# Nanobody substitutions against protein S100-A4

Target, protein S100-A4 from Neognathae: MACPLEQALAVMVTTFHKYSGKEGDKYKLSKAELKELLNKELPIFGSKQMDEVEFKRLVNDLDHNKDSEVDFKEYACFLACITMGFNEFFKDGPTKQPRKK

Starting nanobody binder, numbered sequentially like the target: QVQLQESGGGLVQAGGSLRLSCAASGRTSSIRLVGWFRKAPGKEREFVAAISWGSGTTYYADSVKGRFAFSRDNAKNTVYLQMNSLKPEDTAVYYCVALSQRFGYGLPHGFEIYWGQGTQVTVSS

Structure prediction before any mutation:
Amino acid sequence: MACPLEQALAVMVTTFHKYSGKEGDKYKLSKAELKELLNKELPIFGSKQMDEVEFKRLVNDLDHNKDSEVDFKEYACFLACITMGFNEFFKDGPTKQPRKK
Amino acid sequence: QVQLQESGGGLVQAGGSLRLSCAASGRTSSIRLVGWFRKAPGKEREFVAAISWGSGTTYYADSVKGRFAFSRDNAKNTVYLQMNSLKPEDTAVYYCVALSQRFGYGLPHGFEIYWGQGTQVTVSS
């Protein structure tokens, strides 16, 4: 059996290449490829949750080098940020306490 | 940017049922996860249940699995926690919590957490 964490890392990498290899630069995700990846592999961030304006903003947040595509480093950073958000949400409760307003 | 309002708490006999509601307002399109946490006197806050906003996948703590059920209103901005077979140890203030995506701040500042005010659930024996 493959180790679960090693398998998760391998799946993260192979998922990127599954979608980036469809058009254009085979080593970057176009906007369309990223949207497809999110809809099929991370529906929490899919088109049911984001309209086109929000999706463009997400791409801008990820696209550090401003080439309108998402390279593997940017994709990996995004997954890390999601993981940190999930960790904060699910561990012993969120870190902030309820407050007025 | 997101406000959460809980309702549905109250006093109930052991074995009874309650349905908690959490209505979201503000920038609700940015919500990715919604869940319930509870805080009882003398105990640390603990996770109860969560739902993925887009996929509808639900998660439950072992202590409530099979007794509590998460669902969504057709209106999209309200989630419910149906609590059945209630026990005195379920007595707590229940908080609705949302994980929301922030846009335009770049990584790693992509998420924010919002809390409701809490609703008291008291289960008498």

All structures, and all verdicts on whether binding rises, falls or holds, are computed rather than measured.

## 1. Positions 54, 103 and 113

If I give the binder G to K at position 54, F to R at 103 and I to F at 113, does binding go down?

Result: Yes, predicted binding drops, so the starting sequence remains the working design. Originally, binder G54 grazes target P43 and Q49, F103 rests on target M50, E54, R57 and L58, and I113 meets target E88 and P94. The mutant cannot be placed reliably, so its contacts are unknown. Arginine at 103 might suit the partly greasy patch poorly and repel target R57.

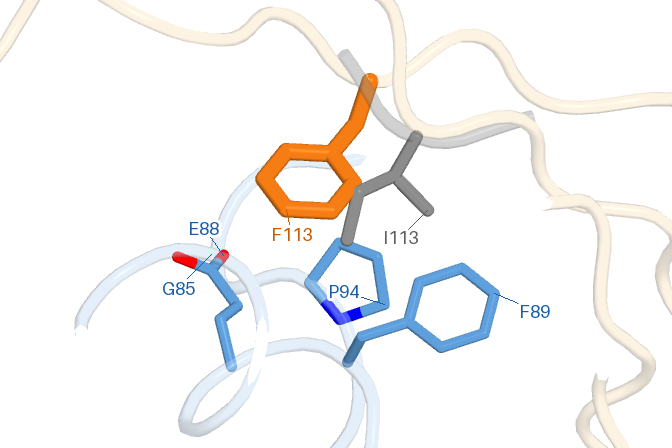
I to F at position 113 is shown with target G85, E88, F89 and P94, with the old side chain gray, the new one orange and target residues blue. These views use one predicted model apiece and draw its polar contacts as dashes; some don't hold up in repeat predictions, and the text doesn't count them.

## 2. Positions 53, 55 and 103

Is binding better after W to H at position 53, S to M at 55 and F to L at 103?

Result: Not better; the prediction is about the same, and the working design stays. Binder H53 keeps tryptophan's contact with target Q49 and adds a hydrogen bond. M55 touches target P43, as serine does. L103 loses target M50 but retains E54, R57 and L58, suggesting that a smaller hydrophobic group can cover much of this patch.

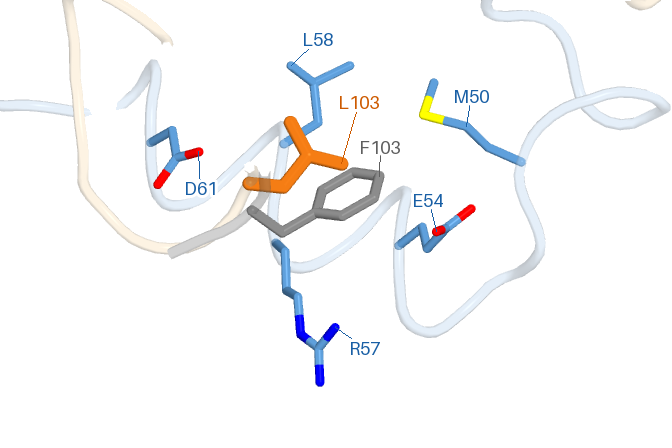
F to L at position 103 is shown with target M50, E54, R57, L58 and D61.

## 3. Positions 33, 59 and 99

What do L to Y at position 33, Y to T at 59 and L to R at 99 do to affinity?

Result: They lower predicted affinity sharply and are discarded. In the working design, L33 nestles against target I44, F86, F89 and F90, Y59 against target F90, and L99 against target G85, F86 and F89. No dependable pose emerges for the mutant. Burying arginine's charge among these rings could be costly, though the other substitutions may contribute.

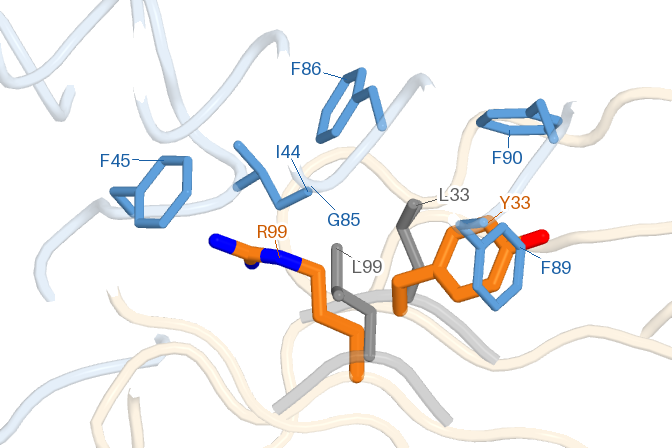
L to R at position 99 and L to Y at 33, overlaid on the earlier design's pose, are shown with target I44, F45, G85, F86, F89 and F90.

## 4. Positions 33, 53 and 111

Do L to R at position 33, W to L at 53 and F to N at 111 weaken binding?

Result: Yes, predicted binding is much weaker, and none is kept. Beforehand, binder L33 sits in the target's phenylalanine cluster, W53 lies on target Q49, and F111 covers target F45, C81 and I82. The mutant's placement is uncertain, but charged or polar groups at 33 and 111 plausibly suit such oily surfaces badly.

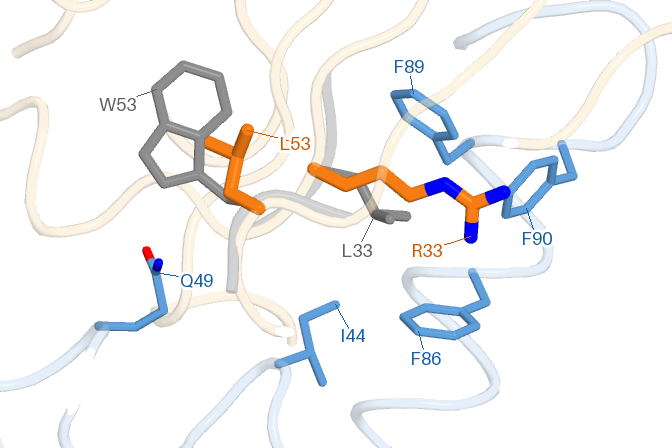
L to R at position 33 and W to L at 53, overlaid on the earlier design's pose, are shown with target I44, Q49, F86, F89 and F90.

## 5. Positions 33, 54 and 106

If I introduce L to Y at position 33, G to S at 54 and G to T at 106, does binding fall?

Result: Yes, it is predicted to fall, so the working design stands. The model finds no trustworthy pose. Tyrosine might crowd the target rings around binder L33, while G54 has little contact to lose. Binder G106 hydrogen-bonds through its backbone to target D61, and branched threonine could restrict that loop.

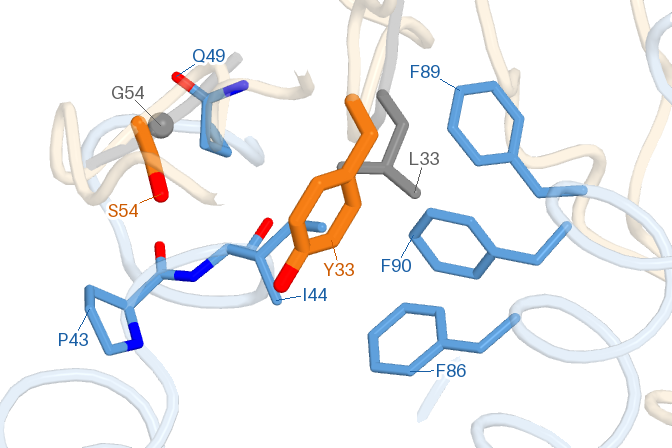
L to Y at position 33 and G to S at 54 are shown with target P43, I44, Q49, F86, F89 and F90.

## 6. Positions 34, 99 and 104

Is binding better after V to L at position 34, L to W at 99 and G to R at 104, or not?

Result: Not better. It is computed to be worse, and the mutant is set aside. Before the change, binder V34 skims target F89, L99 lies on target G85, F86 and F89, and G104's backbone bonds to target D61. All three grow, so crowding is possible, but without a reliable pose the cause stays open.

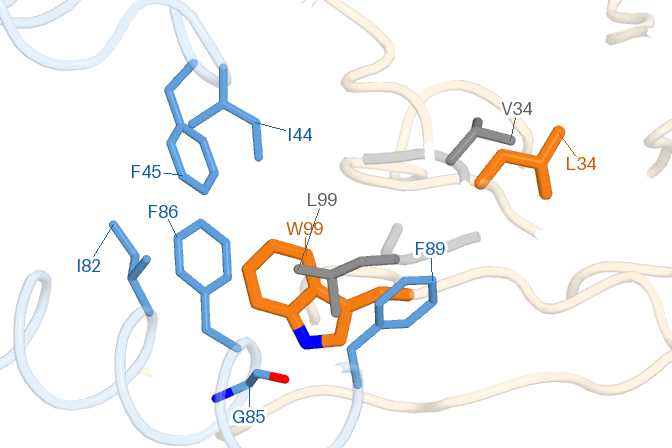
L to W at position 99 and V to L at 34 are shown with target I44, F45, I82, G85, F86 and F89.

## 7. Positions 33, 99 and 107

What happens to affinity with L to Y at position 33, L to H at 99 and L to F at 107?

Result: Predicted affinity declines, and the leucines stay. Binder L33 and L99 share target F86 and F89, while L107 touches target L62, C77 and C81. Where the replacement rings would sit is unresolved. Every mutant so far with Y33 fares worse, which casts suspicion on it without isolating it.

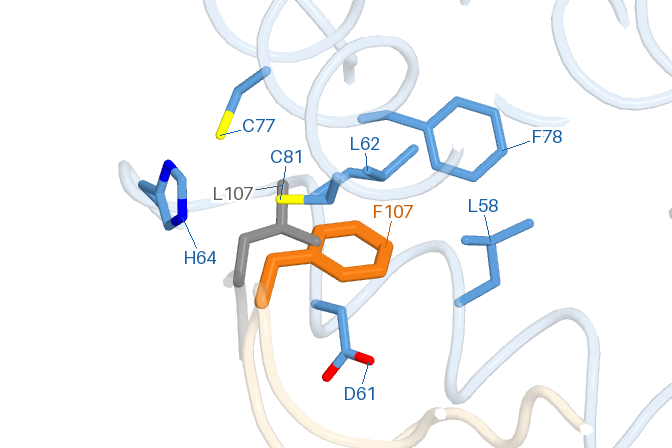
L to F at position 107 is shown with target L58, D61, L62, H64, C77, F78 and C81.

## 8. Positions 54, 55 and 59

Do G to V at position 54, S to G at 55 and Y to W at 59 weaken binding?

Result: No, they strengthen predicted binding, and this mutant becomes the working design. Binder V54 presses against target K48 and Q49, where glycine only brushes the loop. G55 gives up serine's contact with target P43, and W59 offers target F90 a broader ring.

Elsewhere, binder R32 gains a hydrogen bond to target I44's backbone, while binder S29 loses its bond to target E54, L33 leaves target I44, and F103 leaves target L58. Added nonpolar surface may outweigh those losses, but the substitutions share the credit.

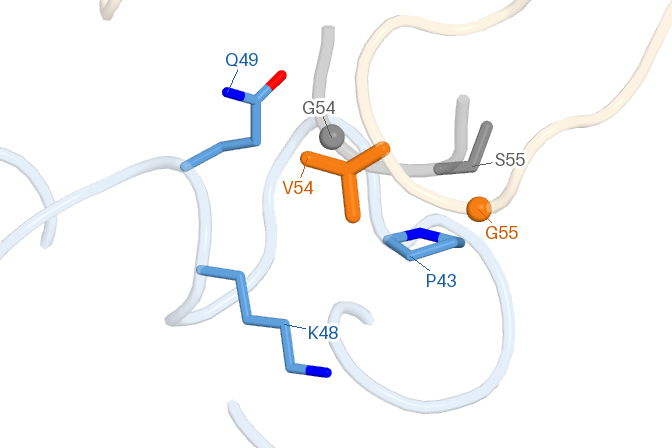
G to V at position 54 and S to G at 55 are shown with target P43, K48 and Q49.

## 9. Positions 32, 53 and 59

If I make R to K at position 32, W to S at 53 and W to Y at 59, does binding go down?

Result: Yes, it drops in the model, so none is adopted. Binder K32 preserves arginine's backbone bond to target I44 and its packing on I44 and F45. Y59 still meets target F90. S53 trades packing on target Q49 for a hydrogen bond, and binder F103 slips off target E54. Reduced surface coverage may explain the decline.

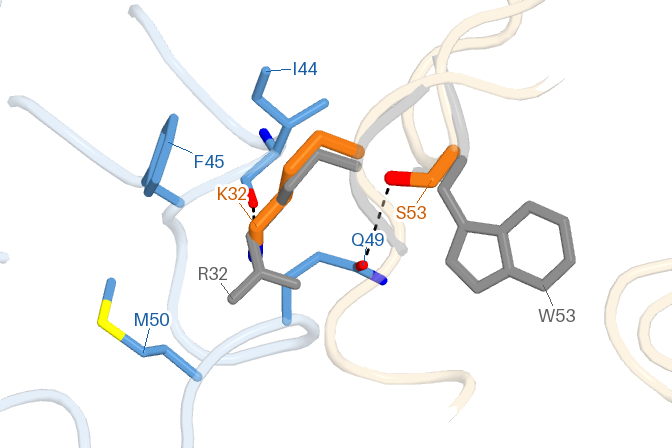
R to K at position 32 and W to S at 53 are shown with target I44, F45, Q49 and M50.

## 10. Positions 33, 104 and 111

Is binding better after L to W at position 33, G to A at 104 and F to V at 111?

Result: No, the prediction is far worse, and the working design is retained. There, L33 fits against target F86, F89 and F90, G104 grazes target R57, and F111 spans target F45, I82 and G85. The mutant has no convincing pose. Tryptophan may overfill one site while valine underfills another.

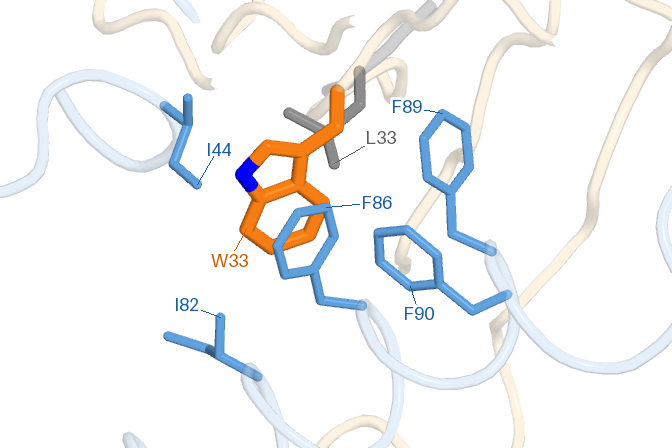
L to W at position 33 is shown with target I44, I82, F86, F89 and F90.

## 11. Positions 32, 54 and 103

What do R to T at position 32, V to A at 54 and F to H at 103 do to affinity?

Result: They lower modelled affinity and are not carried forward. Binder T32 still touches target I44 but loses the backbone bond and F45, probably for lack of reach. A54 exchanges target K48 for P43 and I44, keeping Q49. H103 only skims target E54, which phenylalanine rests on. Binder W53 also leaves target Q49, although L107 picks up target L58.

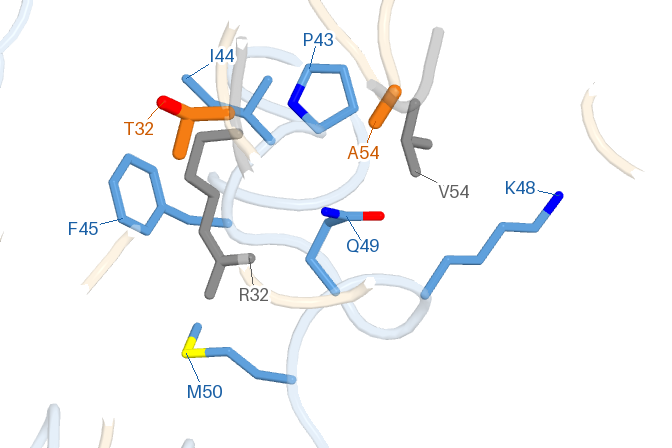
V to A at position 54 and R to T at 32 are shown with target P43, I44, F45, K48, Q49 and M50.

## 12. Positions 32, 99 and 103

Do R to N at position 32, L to M at 99 and F to V at 103 weaken binding?

Result: Yes, the predicted loss is large, and the mutant is dropped. It cannot be positioned with confidence. Asparagine may be too short to reproduce binder R32's hold on target I44 and F45. Methionine and valine keep 99 and 103 nonpolar but alter the shapes facing target F86 and F89, and target E54, respectively.

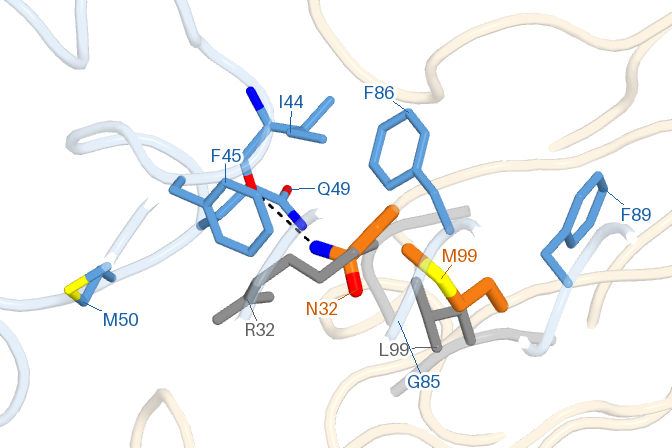
R to N at position 32 and L to M at 99 are shown with target I44, F45, Q49, M50, G85, F86 and F89.

## 13. Positions 32, 59 and 111

If I introduce R to K at position 32, W to Y at 59 and F to M at 111, does binding suffer?

Result: Yes, computed binding drops, leaving the working design in place. Binder K32 and Y59 keep their predecessors' partners, but M111 holds only target I82, losing F45 and G85. Binder F37 and W53 also lose target F90 and Q49, respectively, while I113 gains target P94. Methionine may cover less than a flat ring, though the smaller Y59 could matter too.

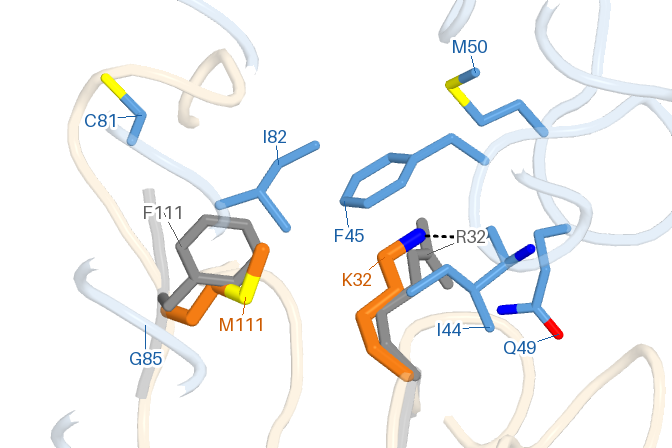
R to K at position 32 and F to M at 111 are shown with target I44, F45, Q49, M50, C81, I82 and G85.

## 14. Positions 59, 103 and 105

Is binding better after W to D at position 59, F to M at 103 and Y to T at 105, or not?

Result: It is predicted to be worse, so nothing is kept. Binder D59 loses target F90, a poor partner for a short, charged group, and M103 loses target E54. T105, like tyrosine, scarcely reaches target D61. Binder A50, W53 and Q101 also shed contacts, suggesting a broader loosening.

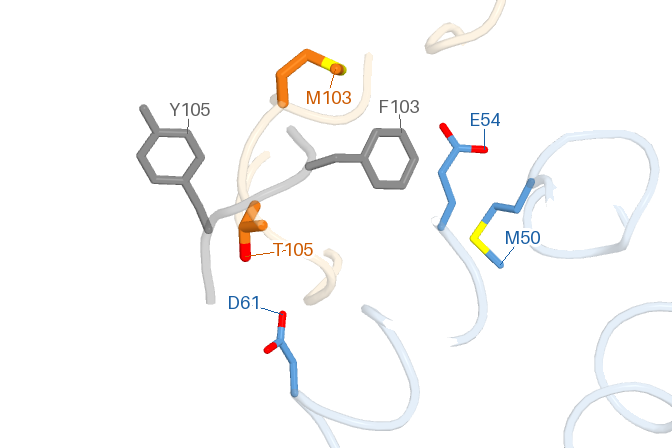
F to M at position 103 and Y to T at 105 are shown with target M50, E54 and D61.

## 15. Positions 32, 53 and 104

What do R to K at position 32, W to F at 53 and G to W at 104 do to affinity?

Result: They leave predicted affinity roughly unchanged, and the working design stays. Binder K32 again mimics arginine. F53 leaves target Q49 and brushes I44, while W104, despite its bulk, only grazes target R57, as glycine does. Binder L107 gains a backbone bond to target D61, and F37 loses target F90. Lysine's tolerance here points toward its companion substitutions in mutants 9 and 13, which share Y59.

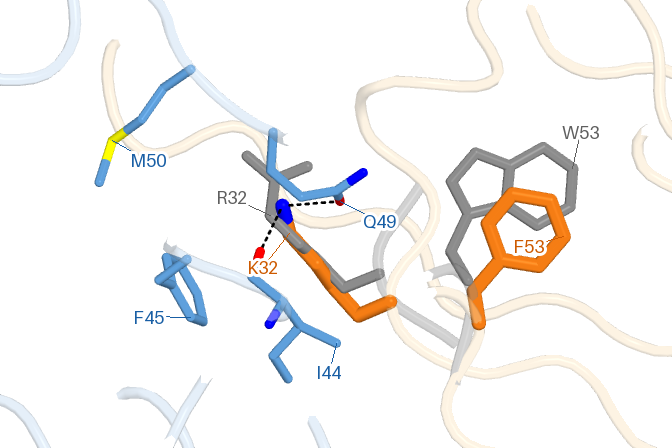
R to K at position 32 and W to F at 53 are shown with target I44, F45, Q49 and M50.

## 16. Positions 99, 105 and 112

Do L to F at position 99, Y to E at 105 and E to Q at 112 weaken binding?

Result: No, predicted binding strengthens, making this the working design. Binder F99 keeps leucine's partners, target G85, F86 and F89, and may fit the neighboring rings better. E105 remains barely in touch with target D61, and position 112 has no lasting target contact before or after.

The surrounding CDR3 contacts shift: binder Q101 gains target I82, and F103 gains target F45 and a backbone bond to E54, while F111 releases target F45 and I82. Which substitution drives this is unresolved.

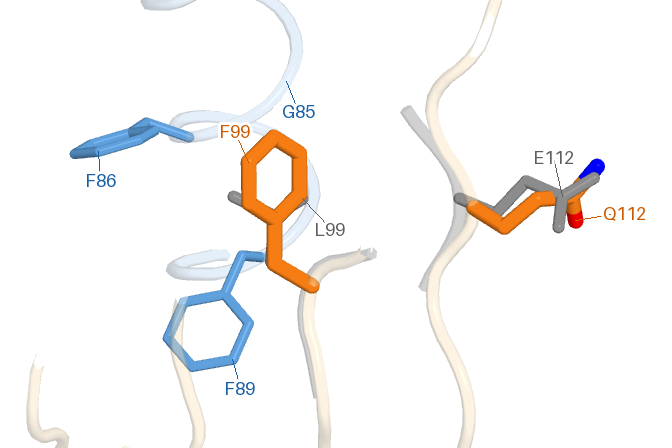
L to F at position 99 and E to Q at 112 are shown with target G85, F86 and F89.

## 17. Positions 54, 59 and 99

If I introduce V to G at position 54, W to Y at 59 and F to L at 99, does binding go down?

Result: Yes, predicted binding falls steeply, and the working design stands. Binder G54 replaces valine's packing on target P43, K48 and Q49 with a backbone bond to Q49. Y59 and L99 keep the same partners with smaller side chains. Binder S29 and I31 lose backbone bonds to target Q49, R32 loses its bond to target I44, and R27 approaches the like-charged target R57. New packing by binder S52 and F111 apparently cannot compensate. This supports V54, W59 and F99 as a group.

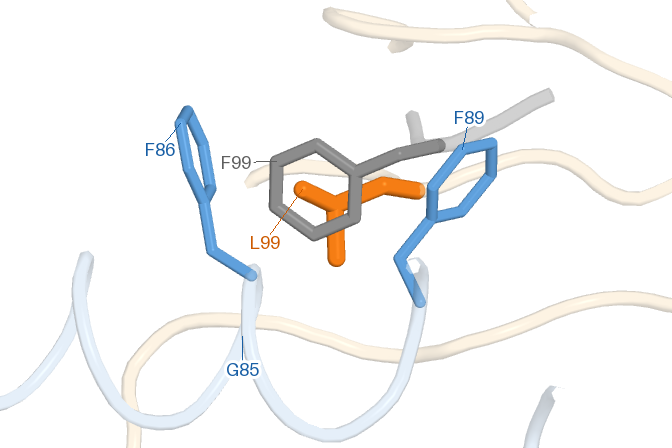
F to L at position 99 is shown with target G85, F86 and F89.

## What does this target want from a binder?

The best design is mutant 16, carrying V54, G55, W59, F99, E105 and Q112: QVQLQESGGGLVQAGGSLRLSCAASGRTSSIRLVGWFRKAPGKEREFVAAISWVGGTTWYADSVKGRFAFSRDNAKNTVYLQMNSLKPEDTAVYYCVAFSQRFGEGLPHGFQIYWGQGTQVTVSS

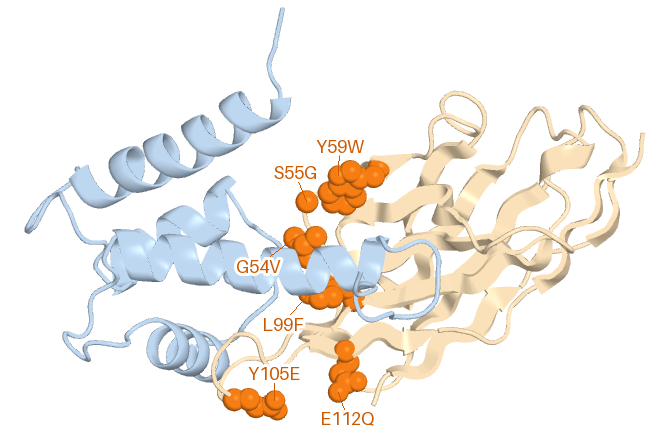
The whole final complex is shown with the target pale blue, the binder pale orange and side chains that differ from the start as orange spheres.

This design is predicted to bind far better than the start, with moderate confidence in its interface. Because substitutions come in groups, preferences at single positions are inferences.

The predictions favor hydrophobic cover for the target's helical F86, F89 and F90: leucine at binder position 33, tryptophan at 59 and phenylalanine at 99, supported by framework F37 and F47. At the target loop from P43 to Q49, they favor compact valine at 54 and a long arginine or lysine at 32 that reaches I44's backbone.

In CDR3, they favor phenylalanine at 103, finally nestled among target F45, M50, L58, F78 and I82, although an earlier mutant tolerates leucine. They also favor keeping L107 against target F78 and C81, and F111 beside target G85 and E88. The backbones of binder G104 and G106 bond to target D61, though 104 can accept bulk.

The predictions argue against larger or charged residues at 33, short ones at 32, anything smaller than tryptophan at 59, and giving up the ring at 111. Hydrophobicity alone seems insufficient at 99, where mutants with methionine or tryptophan fare worse, as do those with arginine or histidine.